# Shaping a minibinder for a BolA-like protein

The starting design is a 72-residue minibinder that lays two helices and a loop against its target, a BolA-like protein.

Target sequence: MAMELPVLKQMIEEALPGSDVTVEDLVGDNNHLSAKVVSEAFRGKSRVQQHQMVYAALKGKMDGMDGELHALQLQTSVPD

Starting design: SIDDEIIKEHIEVLREQKEIFENNPAKIKEEKPIVKLMVREIRRILEDPDTKASDELKQELEKENQEVAKFL

Predicted complex (target, then binder):
């Protein structure tokens, strides 16, 4: 059961308001997804912490699907 | 390619984390849970046959992931 890209984008945007979120389906199977997230909320945090913030934003929504989060590849940064 | 760019970012993140642990050993205990999660997610990426990055980048990612895992 794959998550649709607009839903993934919206979930991240809701958890990190004002962020710039770009999502892609890397293979075309809705099962290998990536998200590039640019957010002021990342300022002062290590990249590991930034990635964890994105995963945490999705955990509550993914629990209702009985699934582990599918491989979601991340790129994160702070806006200038 | 986009796959290569994503893999390069993970390599950079792992190298940065390795330096943090080497320079600040107290952070190992503090950050262990989130770093263990990252190591596991990267291993999942490497085990996936559909990951299309170059073999050279995947080997480099695996090496850096193993080096960070040694601190855990």
């Amino acid at each position: 059961m794959a998550m649709e890209l607009p839903v993934l984008k919206q979930m991240i945007e809701e958890a990190l308001p004002g962020s710039d979120v770009t999502v892609e389906d890397l293979v075309g199977d809705n099962n290998h997804l990536s998200a590039k997230v640019v957010s002021e909320a990342f300022r002062g945090k290590s990249r590991v912490q930034q990635h964890q913030m994105v995963y945490a934003a999705l955990k509550g929504k993914m629990d209702g699907m009985d699934g582990e989060l599918h491989a979601l590849q991340l790129q994160t940064s702070v806006p200038d | 390619s986009i796959d290569d760019e994503i893999i390069k970012e993970h390599i950079e993140v792992l190298r940065e984390q390795k330096e943090i642990f080497e320079n600040n050993p107290a952070k190992i205990k503090e950050e262990k849970p989130i770093v263990k999660l990252m190591v596991r997610e990267i291993r999942r990426i490497l085990e996936d046959p559909d990951t299309k990055a170059s073999d050279e980048l995947k080997q480099e990612l695996e090496k850096e992931n193993q080096e960070v895992a040694k601190f855990l």

On the binder's helix 1, E9, E12 and E16 form salt bridges with target R47, while I6 rests on target L26, Q73 and Q75. Helix 2 reaches from target V48 and Q52 to Q73, and the following loop meets target V27 and H32. All structures and effects here come from comparing computed models, not from measurement. Each candidate is compared with the baseline, the best design so far.

## The helices and the loop

What happens with V13->L and I45->E?

Prediction: This candidate is predicted to diminish binding. Binder V13 originally leans on target R47, and binder I45 on target Q73, but the edited binder cannot be placed reliably. Extra bulk at the first site or charge at the second could be responsible.

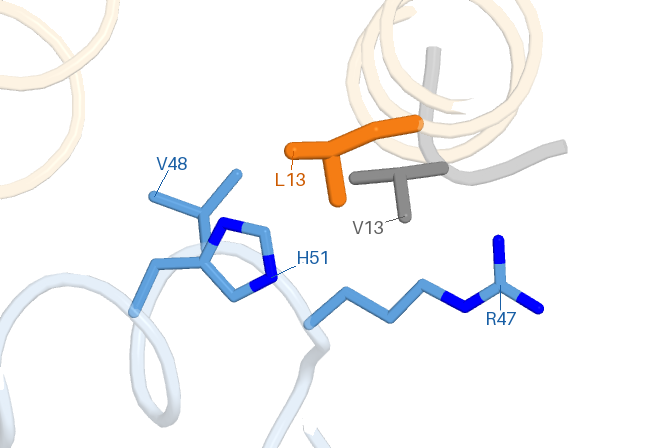
V13->L beside target R47, V48 and H51, with the old side chain gray, the new one orange and target residues blue. Throughout, dashed lines are the polar contacts of just the one model drawn; only those that persist from model to model count as bonds in the text.

How do Q17->M and M38->I fare?

Prediction: Binding is expected to stay about the same. Binder M17 touches target V48 as the glutamine does, while residue 38 moves from target V48 to Q52 and Y55. The binder shifts, gaining contact with target H51 but losing its E16 salt bridge, changes that may offset each other. The baseline stays.

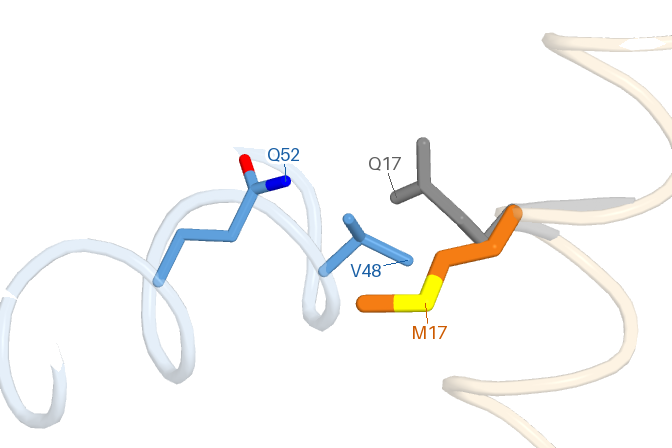
Q17->M near target V48 and Q52, with the old binder overlaid on the new pose.

What about I2->N with E9->R?

Prediction: The pair is predicted to diminish binding. Binder I2 only grazes the target, whereas E9 pairs with target R47 and hydrogen-bonds to the backbone of target T76. No dependable placement emerges afterwards, plausibly because arginine turns a charge attraction into repulsion.

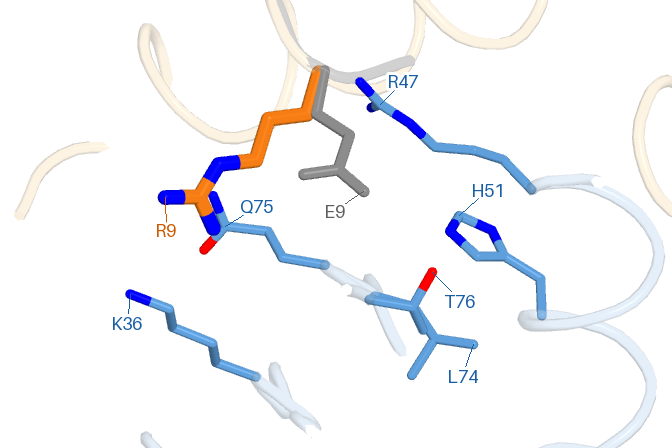
E9->R overlaid on the earlier pose, near target R47, H51, Q75 and T76.

What do I2->R and D48->L do?

Prediction: They are predicted to boost binding greatly. Binder R2 makes a salt bridge with target E24 and a hydrogen bond to target Q75, both beyond isoleucine's chemistry. Binder residue 48 trades a hydrogen bond to target H32 for packing against target N31, H32 and A71. Charge pairing and nonpolar contact may both contribute, and both edits enter the baseline.

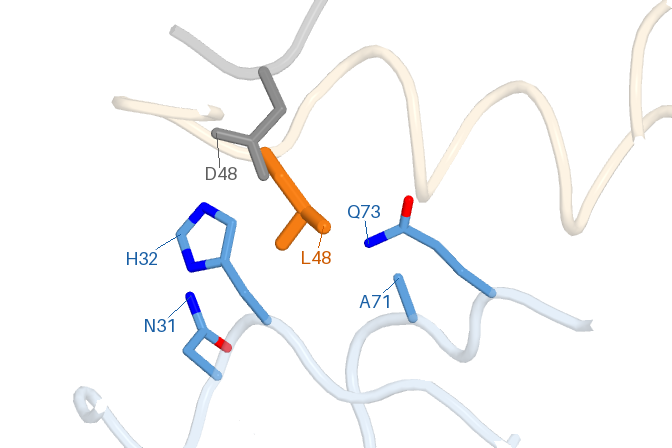
D48->L among target N31, H32, A71 and Q73.

## Along the target's strands

How does the binder respond to H10->M and N23->K?

Prediction: Binding is predicted to diminish sharply. Binder H10 lies against target L74 and hydrogen-bonds to its backbone, while binder N23 has no lasting partner. The candidate's position is uncertain, perhaps because methionine's side chain cannot replace that bond.

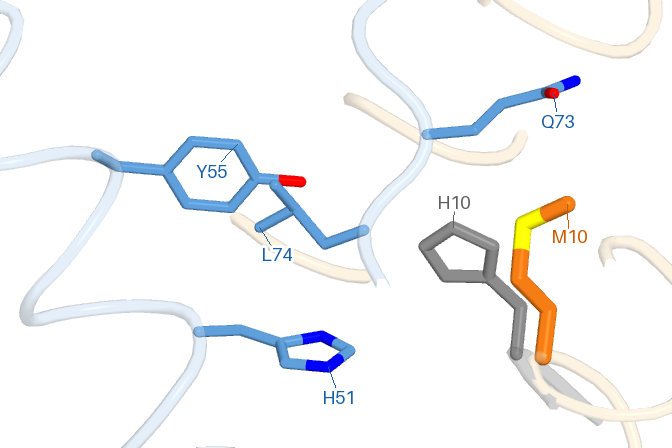
H10->M near target H51, Y55, Q73 and L74.

What follows from R2->E and H10->Y?

Prediction: These edits are predicted to diminish binding greatly, leaving no trustworthy pose. Glutamate probably repels target E24, the salt-bridge partner of binder R2. Tyrosine may also fit less well than histidine beside target L74.

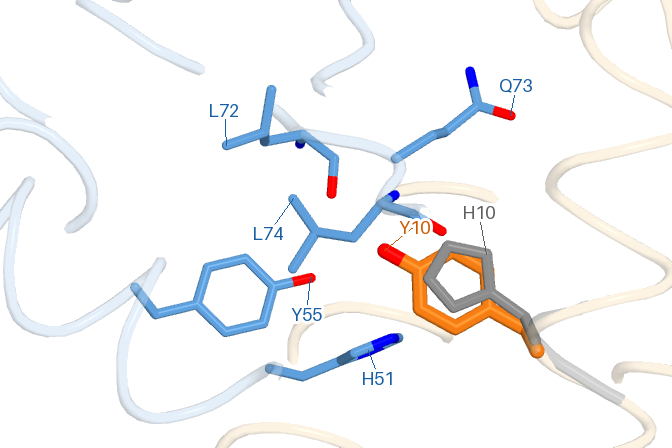
H10->Y overlaid on the earlier pose, near target H51, Y55, L72 and L74.

And I45->P with D50->E?

Prediction: Modelled binding diminishes. Binder residue 45 keeps target Q73 but loses L72, while binder E50 meets target V27 more fully than aspartate does. The salt bridge from binder R40 to target D63 disappears. Proline, lacking a backbone NH, may distort the end of helix 2.

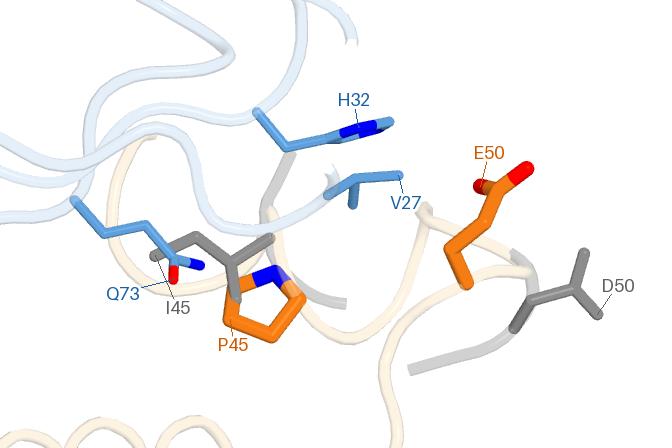
I45->P and D50->E near target V27, H32 and Q73, with the old binder overlaid on the new pose.

## Helix 1 and its surroundings

Where do V13->L and V35->S lead?

Prediction: This candidate is predicted to diminish binding substantially. In the baseline, binder V13 contacts target R47 and binder V35 just brushes target V48; afterwards, no clear arrangement emerges. Leucine may crowd the site, though serine could also destabilize helix 2.

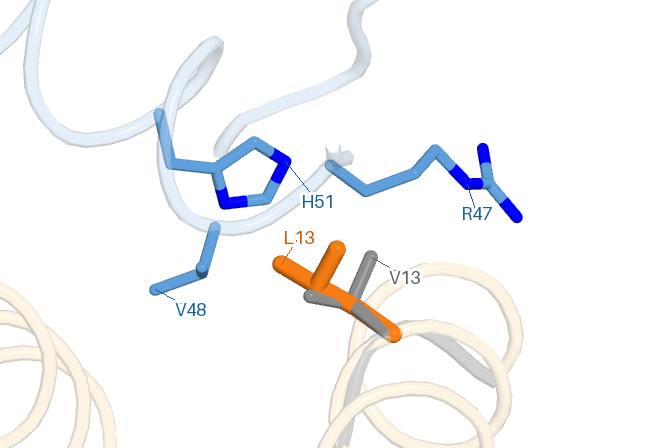
V13->L overlaid on the earlier pose, beside target R47, V48 and H51.

What is the effect of I6->L and P49->I?

Prediction: Together they are predicted to diminish binding. Binder L6 retains the isoleucine's partners and adds target S34. Binder I49 touches target H32 but lacks the backbone hydrogen bond P49 makes to it, and binder L48 loses touch with that histidine. Proline may hold the loop in a useful shape.

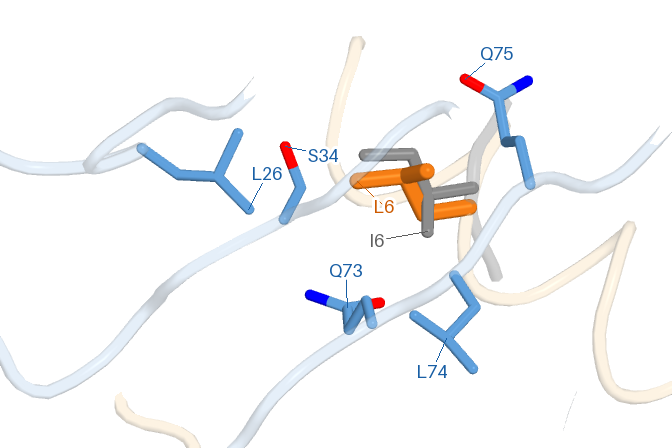
I6->L among target L26, S34, Q73 and Q75.

How do I6->E and E31->N compare?

Prediction: Computed binding is essentially unchanged. The binder sits differently, with residue 6 leaving target L26, Q73 and Q75 to form a salt bridge with target R47 and touch V48. Binder residue 31 stays peripheral. The new pose says little about glutamate's fit at the original site, and neither edit is kept.

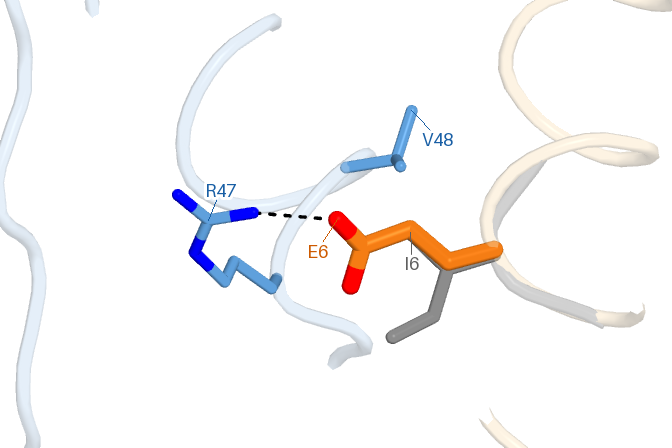
I6->E near target R47 and V48, with the old binder overlaid on the new pose.

What comes of R2->S and E5->L?

Prediction: Binding is predicted to diminish steeply. Binder S2 loses arginine's salt bridge to target E24 and hydrogen bond to target Q75. Binder residue 5 hardly reaches the target in either form, so the short, uncharged serine is the likelier cause.

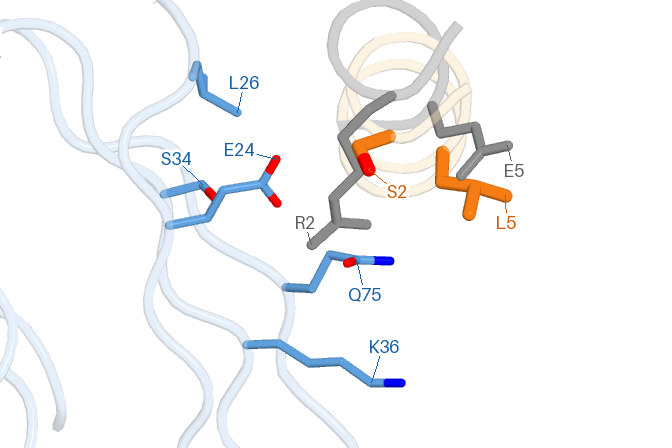
R2->S and E5->L near target E24, L26 and Q75.

## Around target H51 and Y55

What happens with E41->N and D50->Y?

Prediction: The pair is predicted to boost binding strongly. Binder E41 touches target Y55 and M62 but sits near the similarly charged target D63. Neutral N41 keeps that packing, adds target L72, and hydrogen-bonds to Y55 and the L72 backbone, probably also relieving repulsion. Binder Y50 settles against target V27 and H32, which aspartate only skims. Both edits join the baseline.

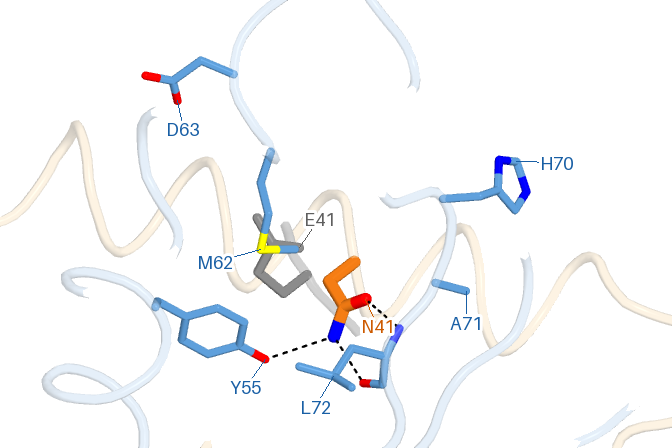
E41->N among target Y55, M62, D63 and L72.

How about V13->T and I45->G?

Prediction: This candidate is predicted to diminish binding severely. Binder T13 hydrogen-bonds to target R47 but gives up valine's contacts with target V48 and H51. Binder G45 loses most of isoleucine's contact with target Q73, and the pose shifts. Reduced nonpolar surface at either site could explain the result.

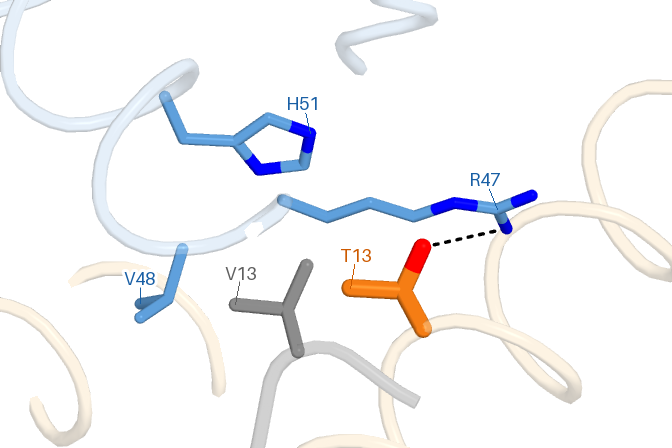
V13->T beside target R47, V48 and H51.

What do I34->S and Y50->E do?

Prediction: Expected binding holds roughly steady. Binder residue 34 largely withdraws from target Q52, Y55 and A56, although binder L37 picks up Y55. Binder E50 keeps target V27 but not H32. This suggests that N41 matters more than Y50 in their shared gain. The baseline is retained.

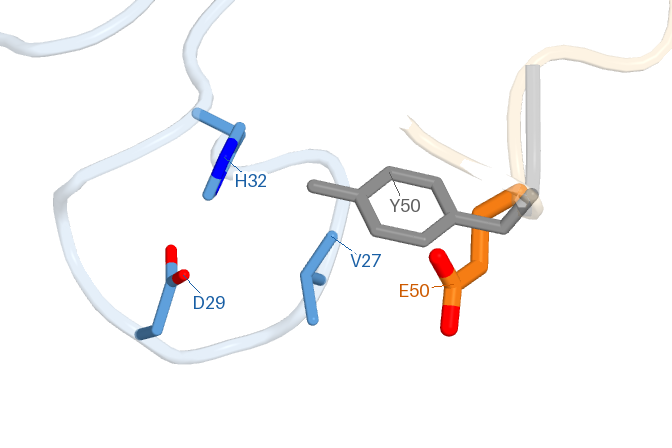
Y50->E near target V27, D29 and H32.

How do H10->Y and E31->Y fare?

Prediction: They are predicted to diminish binding. Binder Y10 keeps a hydrogen bond to the target's L74 backbone and adds one to that of L72, but rests against target H51 instead of L74. Binder residue 31 loses its hydrogen bond to target Q52, and binder N41 its packing with target Y55. Those losses may outweigh the new contacts.

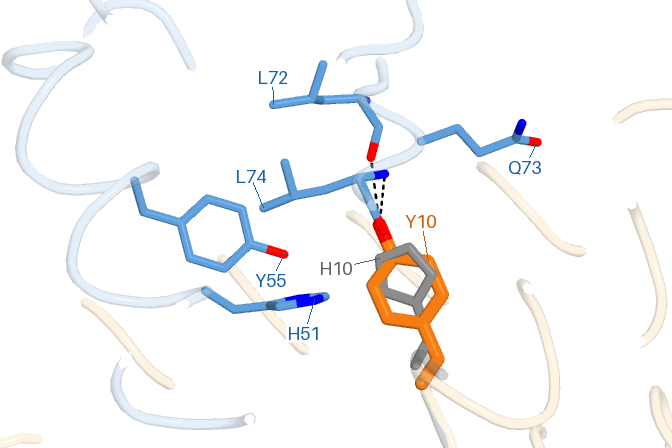
H10->Y among target H51, Y55, L72 and L74.

What results from L37->E and N41->Q?

Prediction: Binding is predicted to diminish greatly. Binder E37 loses leucine's contacts with target M62 and D63, possibly repelled by the aspartate. Binder Q41 still touches target Y55 but makes none of asparagine's hydrogen bonds, suggesting that the amide's reach matters.

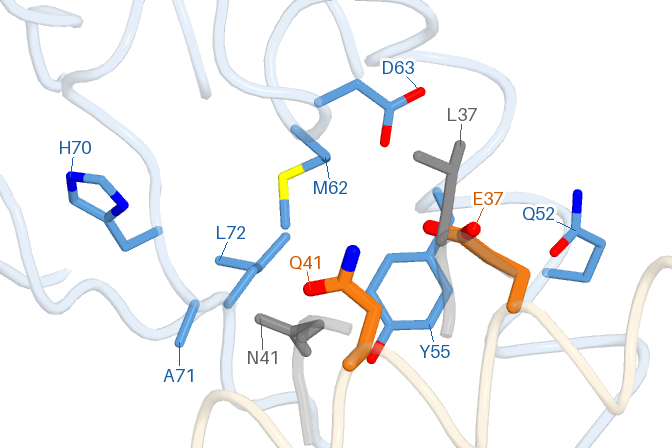
N41->Q and L37->E near target Y55, M62, D63 and L72.

## The whole interface

The best design carries I2->R, E41->N, D48->L and D50->Y. Together these are predicted to boost binding far above the start, with a confidently modelled interface.

Final design: SRDDEIIKEHIEVLREQKEIFENNPAKIKEEKPIVKLMVRNIRRILELPYTKASDELKQELEKENQEVAKFL

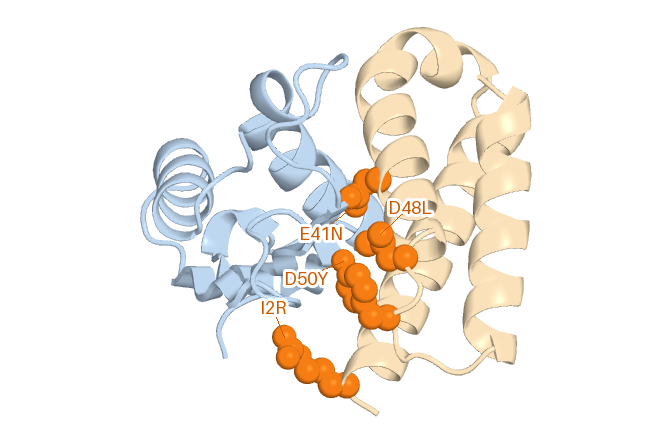
The final complex, with the target pale blue, the binder pale orange and side chains that differ from the start as orange spheres.

Because the edits come in pairs, preferences at single positions are inferences. On helix 1, the predictions favor a long positive side chain at binder position 2 facing target E24, and an acid at 9 facing target R47. They also favor histidine at 10 for the target's L74 backbone, and compact, nonpolar valine at 13 against target R47, V48 and H51.

On helix 2 and the loop, they favor a short, neutral amide at binder position 41, bonding to target Y55 and L72. Around it they favor nonpolar side chains: at 37 against target M62, at 45 against target Q73, and at 48 against target H32, followed by proline at 49. Binder positions 17, 34, 38 and 50 appear more tolerant.

The predictions disfavor like charges facing target E24, R47 or D63, larger or more polar replacements for binder V13, and proline or glycine at the end of helix 2.